Biochemist: The target is a nucleotidyltransferase from the Microgenomates group, and the binder is a 63-residue minibinder.
Target sequence: MTYVDRLTELKKALGRLKEAIPEVQNQLEKDGAIQRFEFVFELVWKTLKDYAEDRGRFDGASPKDAFRVAADLGLIDNPLIWFDFLKNRNEATHLYNEQKAEEIFLQIPDFIVSVENLISKISKA
Starting binder: QKLKSSSEFDGVKDTVVYLKPIYEKLLERAKEQAEKSNSPSYSAYYQRVKKAREKFIEKYINQ

A model of the two together, with the target as the first chain:
Amino acid sequence: MTYVDRLTELKKALGRLKEAIPEVQNQLEKDGAIQRFEFVFELVWKTLKDYAEDRGRFDGASPKDAFRVAADLGLIDNPLIWFDFLKNRNEATHLYNEQKAEEIFLQIPDFIVSVENLISKISKA
Amino acid sequence: QKLKSSSEFDGVKDTVVYLKPIYEKLLERAKEQAEKSNSPSYSAYYQRVKKAREKFIEKYINQ
């Protein structure tokens, strides 16, 4: 029940992120897309946490713990990709560097596709 | 004309098709900026966009 509510929020937030990406034309819009990436990232690992807890499989407290359990459960193929997304999310919260913001923005489409694949795996499990 | 409903992007393949043109647009803009400027930062950005596009295509399109 709890992870299903979180999954619904995740799908909604992902849709908003997908809609924002083609519209980015300036720095303000880029920063907005990065904020949406951060929010979607939060919902991803919390959805995985709720999913794993529902099955008695979560005893951690961090996004890395959630990704490791998700890999054990077959929901993600490669947790290292998700550790890279975590690094981007952590760097996004302290951005004073336009070059780093550009790098994070350029990786958002890969993140979106990765989340879509995860949602598909959760929905079939 | 380029806006799509969230229901049209539920699948992984549909999402890849939706997102690929974003890189083409970004690459075109970055190339123009790099060509109009002697700035090393614009040239470096163009190379980053080019690499990001190549990685996306290799990962999700050239399978």
The structures and binding effects discussed here are all computed, and none of them is an experimental finding. The first candidate carries V49K, in the binder's helix 2. What does it do?

Structural biologist: Predicted affinity is lower, so the start remains the running best. Binder Val49 rests against the target's Leu106, and Lys49 keeps no lasting contact there. Binder Tyr45 also loses its contact with target Glu102. A likely reason is that a charged lysine is a poor match for a greasy leucine.

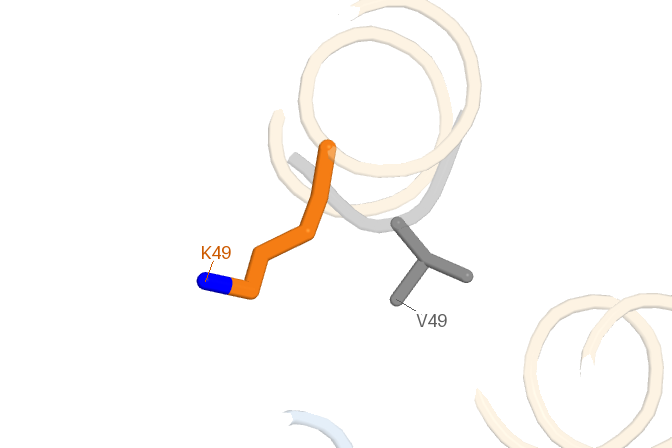
Close-up of V49K, with the old side chain in gray and the new one in orange; no target residue, which would be blue, is close enough to be drawn. Throughout, dashed lines are the polar contacts of just the one model drawn; a bond that most other predictions lack is treated as absent in the text.

Biochemist: Next is K25L in helix 1, a charged side chain exchanged for a greasy one. How does it fare?

Structural biologist: Predicted affinity is higher, and K25L is carried forward. Lys25 has no lasting partner on the target, whereas Leu25 sits against target Pro22, a nonpolar match that plausibly helps. The pose also shifts. Binder Phe9 now meets the target's Val113, Glu116 and Asn117, while binder Val12 lets go of Glu116 and Asn117, and binder Thr15 loses its hydrogen bond to target Lys18.

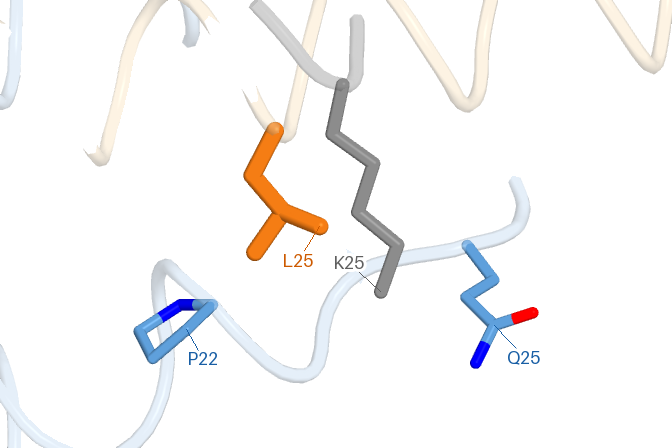
Close-up of K25L, with target residues Pro22 and Gln25.

Biochemist: E8Y is in the loop ahead of helix 1. Does an aromatic ring help there?

Structural biologist: It is predicted to be harmful, and the running best stands. Glu8 has no lasting contact, and Tyr8 does find one, with target Ile119. The pose moves again, though: Phe9 gives up Val113, Glu116 and Asn117, Val12 returns to Glu116 and Asn117, and Thr15 hydrogen-bonds to target Glu116. These exchanges don't clearly explain the drop.

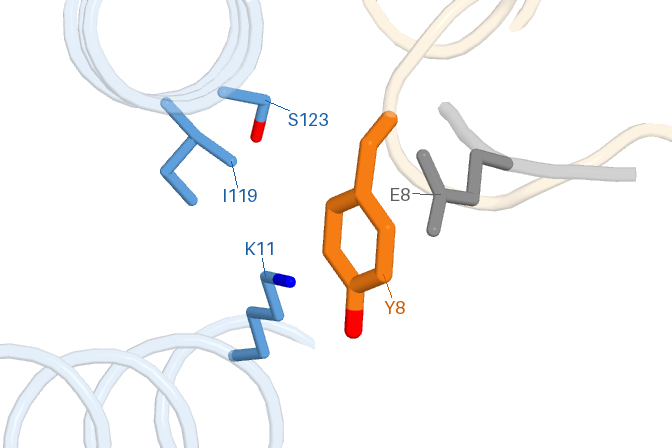
Close-up of E8Y, the old binder laid onto the new pose, with target residues Lys11, Ile119 and Ser123.

Biochemist: Now three substitutions together in helix 1: L19Y + I22E + Y23L.

Structural biologist: Predicted affinity falls sharply, and nothing is carried forward. In the running best, binder Leu19 touches target Pro109 and Val113, Ile22 touches Ile21, Pro22 and Pro109, and Tyr23 touches Pro109. With the trio in place, the model gives no placement that can be trusted, so the new contacts are unknown. Glutamate's charge probably suits that nonpolar surface badly, but the three effects can't be separated.

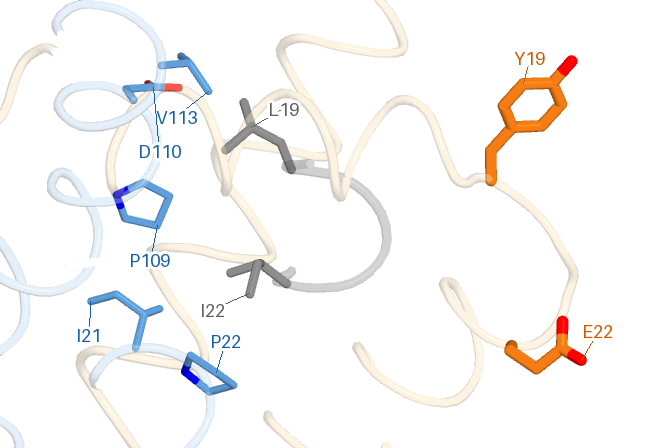
Close-up of L19Y and I22E, the variant laid onto the earlier design's pose, with target residues Ile21, Pro22, Pro109, Asp110 and Val113.

Biochemist: Y18F, also in helix 1, removes only a hydroxyl. What follows?

Structural biologist: This candidate scores below the running best, which is kept. Tyr18 contacts target Lys18, Ile112 and Val113, but Phe18 holds only Lys18, and that smaller footprint may be the cost. The pose shifts too, with Phe9 losing its three partners while Val12 regains Glu116 and Asn117 and Thr15 regains its hydrogen bond to Lys18.

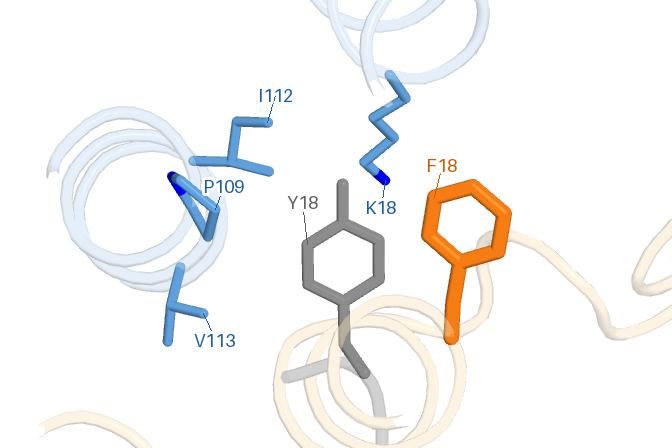
Close-up of Y18F, with target residues Lys18, Pro109, Ile112 and Val113.

Biochemist: In helix 2, R48L swaps a positive charge for a greasy side chain. Is that costly?

Structural biologist: It is predicted to be harmless, scoring level with the running best, which stays as it was. Arg48 touches target Gln99 and forms a salt bridge with Glu102. Leu48 makes only glancing contact with Glu102, Glu103 and Leu106. The same exchange of Phe9 contacts for Val12 and Thr15 contacts appears here. The contacts alone don't show why losing the salt bridge costs nothing.

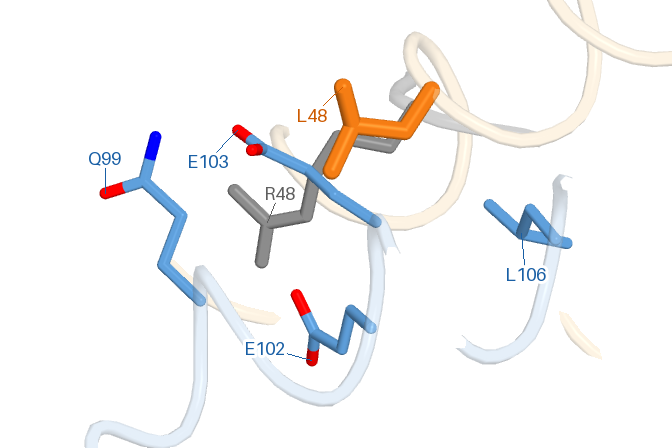
Close-up of R48L, with target residues Gln99, Glu102, Glu103 and Leu106.

Biochemist: One turn further along helix 2 is A52Y. What does the larger side chain do?

Structural biologist: Predicted affinity rises, and A52Y joins K25L in the running best. Ala52 only grazes target Leu106, while Tyr52 lies against Glu103, Leu106 and Gln107, so the gain probably comes from the ring's greater reach. Phe9 again trades its contacts for those of Val12 with Glu116 and Asn117 and the hydrogen bond from Thr15 to Lys18.

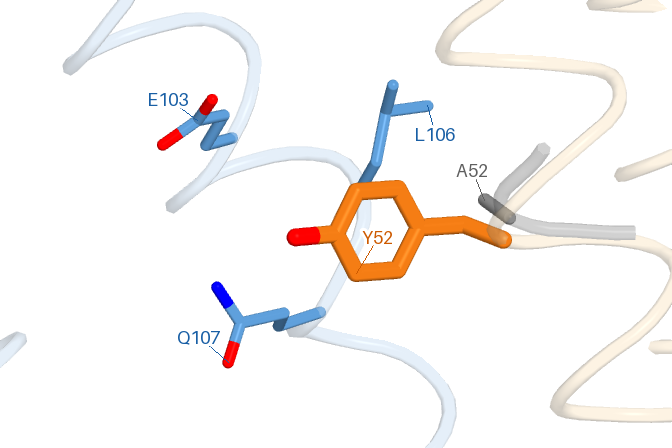
Close-up of A52Y, with target residues Glu103, Leu106 and Gln107.

Biochemist: E8Y returns, this time with I22A and E24D from helix 1. How does the trio score?

Structural biologist: It scores above the running best, and all three substitutions are carried forward. Ile22 touches target Ile21 and Pro22, and Ala22 keeps only Pro22. Binder Leu19 picks up Ile21, and Tyr18 picks up Pro22 but loses its hydrogen bond to the backbone of target Lys18. Neither Tyr8 nor Asp24 has a lasting contact. The smaller Ala22 may make room for its neighbours, but the trio's gain can't be assigned to any one member.

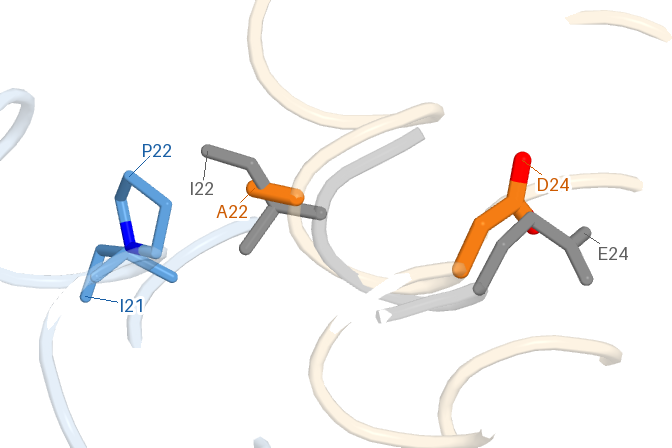
Close-up of I22A and E24D, with target residues Ile21 and Pro22.

Biochemist: The next candidate combines V12L in helix 1 with Y45I + R48V in helix 2.

Structural biologist: Predicted affinity is far lower, so the running best is unchanged. Val12 touches target Glu116 and Asn117, whereas Leu12 touches Val113. Tyr45 spans Lys30, Glu102 and Leu106, and Ile45 keeps just Glu102. Arg48 gives up Gln99, Glu103 and its salt bridge with Glu102, and Val48 meets Leu106 instead. Isoleucine's shorter reach at 45 may contribute, though the trio hides each share.

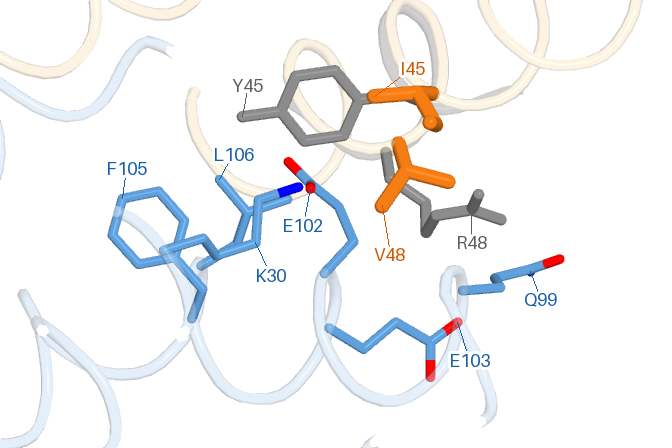
Close-up of R48V and Y45I, with target residues Lys30, Gln99, Glu102, Glu103, Phe105 and Leu106.

Biochemist: L26F, in helix 1, trades one greasy side chain for a larger aromatic one. Any effect?

Structural biologist: Essentially none: predicted affinity is about the same, and the running best keeps Leu26. Leu26 sits on target Phe105, and Phe26 keeps that contact and adds Ile21. Elsewhere, Thr15 loses Val113, Leu25 loses Pro22, and Arg29 loses its hydrogen bond to the backbone of Pro22. Gains and losses may roughly cancel.

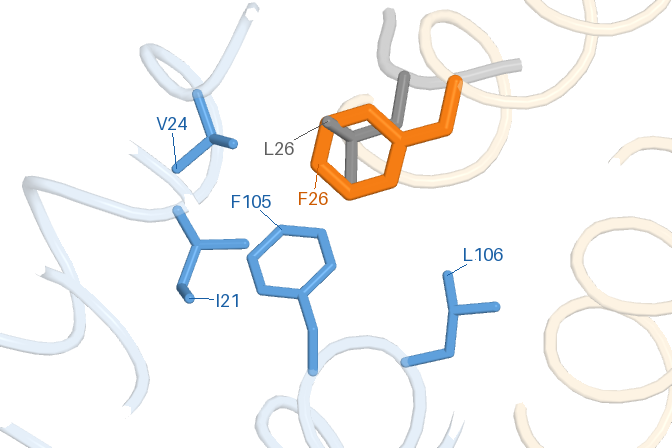
Close-up of L26F, with target residues Ile21, Val24, Phe105 and Leu106.

Biochemist: What about R29F in helix 1 together with F56I + K59L in helix 2?

Structural biologist: The combination is predicted to be very harmful, and it is dropped. Arg29's side chain hydrogen-bonds to the backbone of target Pro22 and Val24 and touches Gln25. Phe56 rests on Pro109 and Val113, and Lys59 forms a salt bridge with Asp110. The model finds no reliable pose for the variant. One plausible factor is that leucine can't replace lysine's charge beside Asp110, but no single substitution can be blamed.

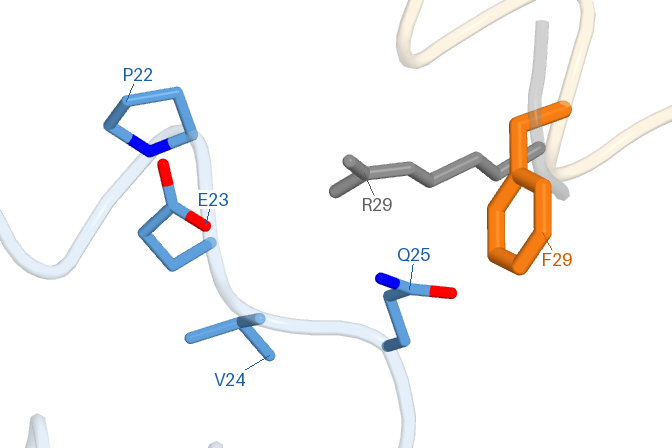
Close-up of R29F, the variant laid onto the earlier design's pose, with target residues Pro22, Glu23, Val24 and Gln25.

Biochemist: L19M + Q33N in helix 1 are paired with R48L in helix 2. What is the result?

Structural biologist: Predicted affinity is unchanged, and the running best stays. Met19 keeps Leu19's contacts with target Ile21, Pro109 and Ile112 and adds Lys18, as might be expected of another flexible, nonpolar side chain. Gln33's hydrogen bond to the backbone of target Gln25 disappears with Asn33. Leu48 retains Glu103 but not Gln99 or the salt bridge with Glu102.

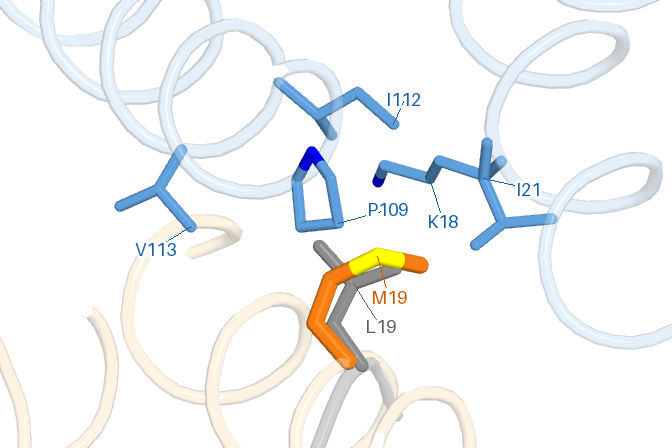
Close-up of L19M, with target residues Lys18, Ile21, Pro109, Ile112 and Val113.

Biochemist: Next, A22W + R29Q in helix 1 and Y52T in helix 2.

Structural biologist: This candidate scores far below the running best, which is retained. Trp22 gains plenty: contacts with target Ile21, Pro22, Phe105 and Pro109, and a hydrogen bond to the backbone of Ile21. But Gln29 loses all of Arg29's contacts, Thr52 keeps Leu106 without Gln107, Leu25 leaves Pro22, Leu26 leaves Phe105, and Thr15 leaves Val113. New hydrogen bonds from Tyr18 to the backbone of Lys18, and from Tyr60 to Ser114 and the backbone of Asp110, don't rescue it. Tryptophan's bulk may displace its neighbours, but the trio doesn't isolate that.

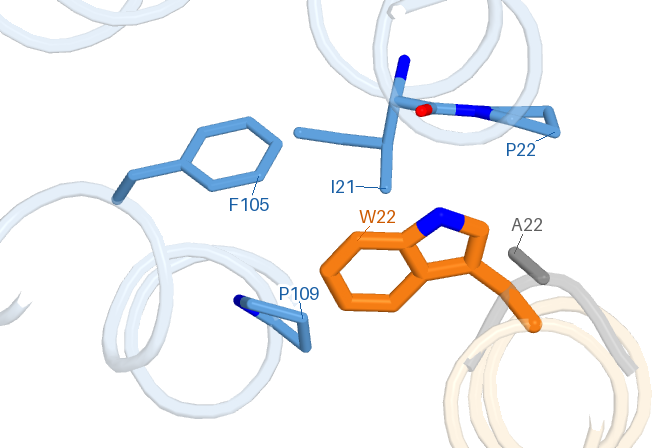
Close-up of A22W, with target residues Ile21, Pro22, Phe105 and Pro109.

Biochemist: S6K adds a positive charge in the loop near the binder's start. Does it matter?

Structural biologist: Hardly: it is predicted to be neutral, and Ser6 stays in the running best. Neither Ser6 nor Lys6 has a lasting contact with the target, which probably explains the small effect. Farther away, Tyr18 gains a hydrogen bond to the backbone of target Lys18, while Thr15 loses Val113, Arg48 loses Glu103, and Lys59 loses some of its contact with Asp110.

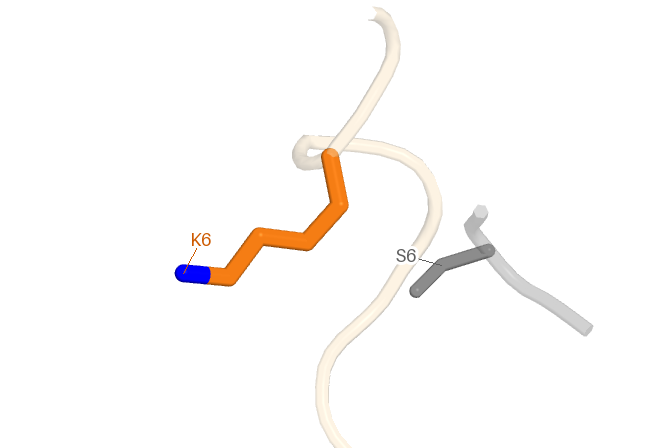
Close-up of S6K, the old binder laid onto the new pose, with no target residue close enough to be drawn.

Biochemist: How does R48L do by itself in the present running best?

Structural biologist: It scores level once more, and Arg48 is kept. Arg48 contacts target Gln99 and Glu103 and makes a salt bridge with Glu102, whereas Leu48 holds only Glu103. Phe9 gains a contact with Lys124. The salt bridge seems to add little in the model, though the contacts don't say why.

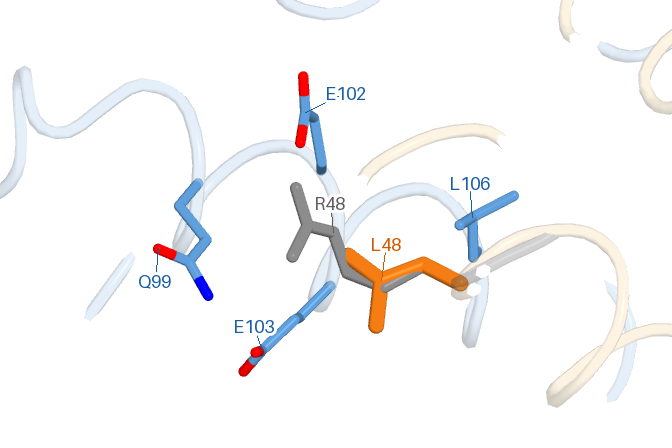
Close-up of R48L in the later running best, with target residues Gln99, Glu102, Glu103 and Leu106.

Biochemist: Consider T15D + A22Q in helix 1 with Y60M in helix 2.

Structural biologist: Together they are expected to hurt badly, and none is adopted. Thr15 hydrogen-bonds to target Lys18 and Glu116 and touches Val113, Ala22 touches Pro22, and Tyr60 hydrogen-bonds to Asp110 and contacts Val113. The variant's modelled pose is too uncertain to read. Asp15 would put a negative charge near Glu116, a possible source of repulsion, but the blame can't be divided.

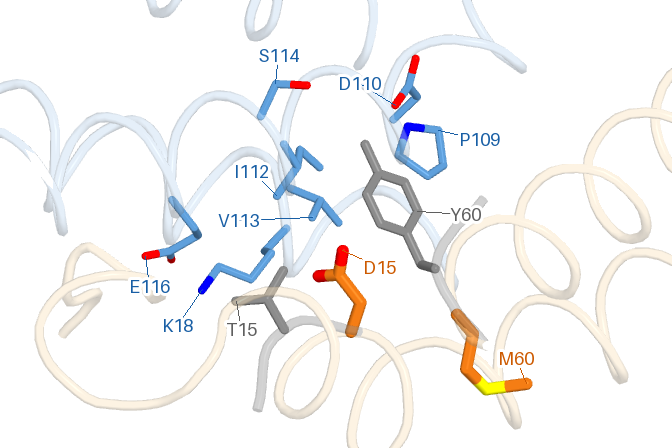
Close-up of T15D and Y60M, the variant laid onto the earlier design's pose, with target residues Lys18, Pro109, Asp110, Ile112, Val113, Ser114 and Glu116.

Biochemist: Y18F comes back, now alongside V49Y + K59Q in helix 2. What is predicted?

Structural biologist: A steep fall in predicted affinity, so the running best holds. Tyr18 touches target Lys18 and Pro22, Val49 touches Leu106, and Lys59 forms its salt bridge with Asp110. Again no dependable pose emerges. Neutral Gln59 can't form that salt bridge, which may matter. Y18F was unfavourable alone in an earlier background, but its share here is unknown.

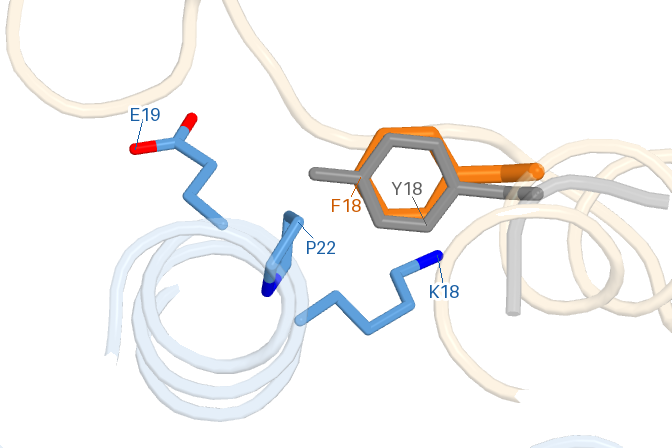
Close-up of Y18F in the three-substitution candidate, with target residues Lys18, Glu19 and Pro22.

Biochemist: And Y60N by itself, near the end of helix 2?

Structural biologist: Predicted affinity is lower, and Tyr60 stays. Tyr60 hydrogen-bonds to target Asp110 and lies against Asp110 and Val113, while Asn60 merely grazes both. Lys59 also loses its contact and salt bridge with Asp110, and Thr15 loses Val113. Asparagine is smaller and has no aromatic ring, which probably leaves this patch poorly covered.

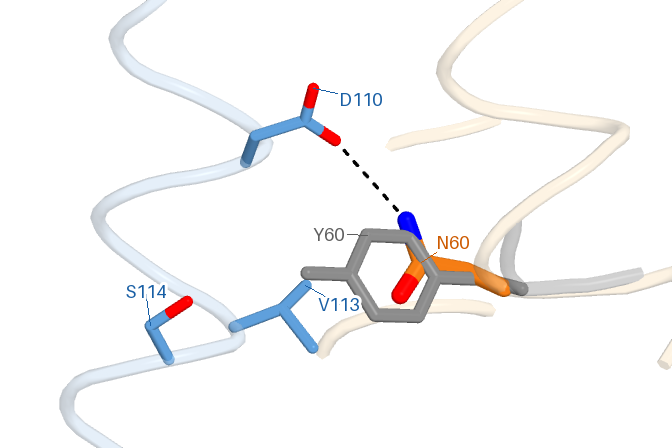
Close-up of Y60N, with target residues Asp110, Val113 and Ser114.

Biochemist: Which design finishes as the overall best?

Structural biologist: The one carrying E8Y + I22A + E24D + K25L + A52Y, with predicted affinity far higher than the start's.
Final binder: QKLKSSSYFDGVKDTVVYLKPAYDLLLERAKEQAEKSNSPSYSAYYQRVKKYREKFIEKYINQ

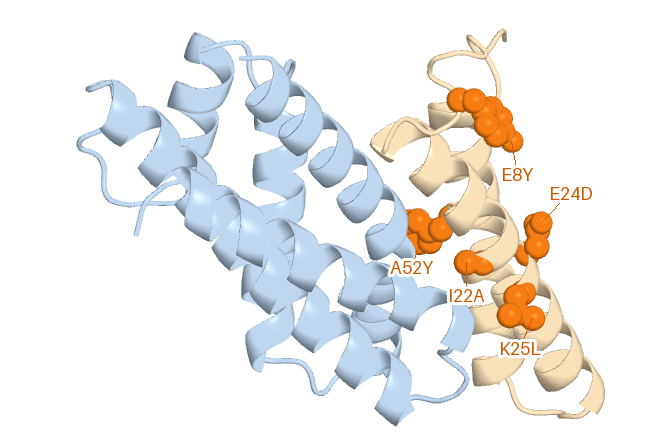
The whole final complex, with the target in pale blue, the binder in pale orange and the side chains that differ from the start as orange spheres.

Biochemist: So what does this target want from a binder?

Structural biologist: The predictions favor two helices that cover a largely nonpolar surface and meet its polar rim with matched partners. In helix 1, position 25 wants a greasy side chain against target Pro22, as leucine beats lysine. Position 26 accepts leucine or phenylalanine on Phe105. Leucine suits position 19, and methionine was tolerated there within a neutral trio. Tyrosine is the better choice at 18, since phenylalanine alone scored lower.

In helix 2, position 49 favors a small nonpolar side chain such as valine near Leu106, and lysine is best avoided. Position 52 rewards tyrosine over alanine, and position 60 wants tyrosine over asparagine beside Asp110 and Val113. Position 48 is forgiving, as arginine and leucine score alike.

Other lessons are less certain. Alanine at 22 arrived in a winning trio, while glutamate, tryptophan and glutamine there each appeared in failing ones. Keeping Thr15, Arg29, Tyr45, Phe56 and Lys59 looks prudent, because they make several contacts and were replaced only in combinations that failed. Tyr8 is no general recommendation: it hurt alone in one background and came in with a helpful trio in another.

What to avoid, then, is charge against the nonpolar patch, loss of the aromatic rings at 18 and 60, and counting contacts as proof: the tryptophan candidate gained several and still scored far lower.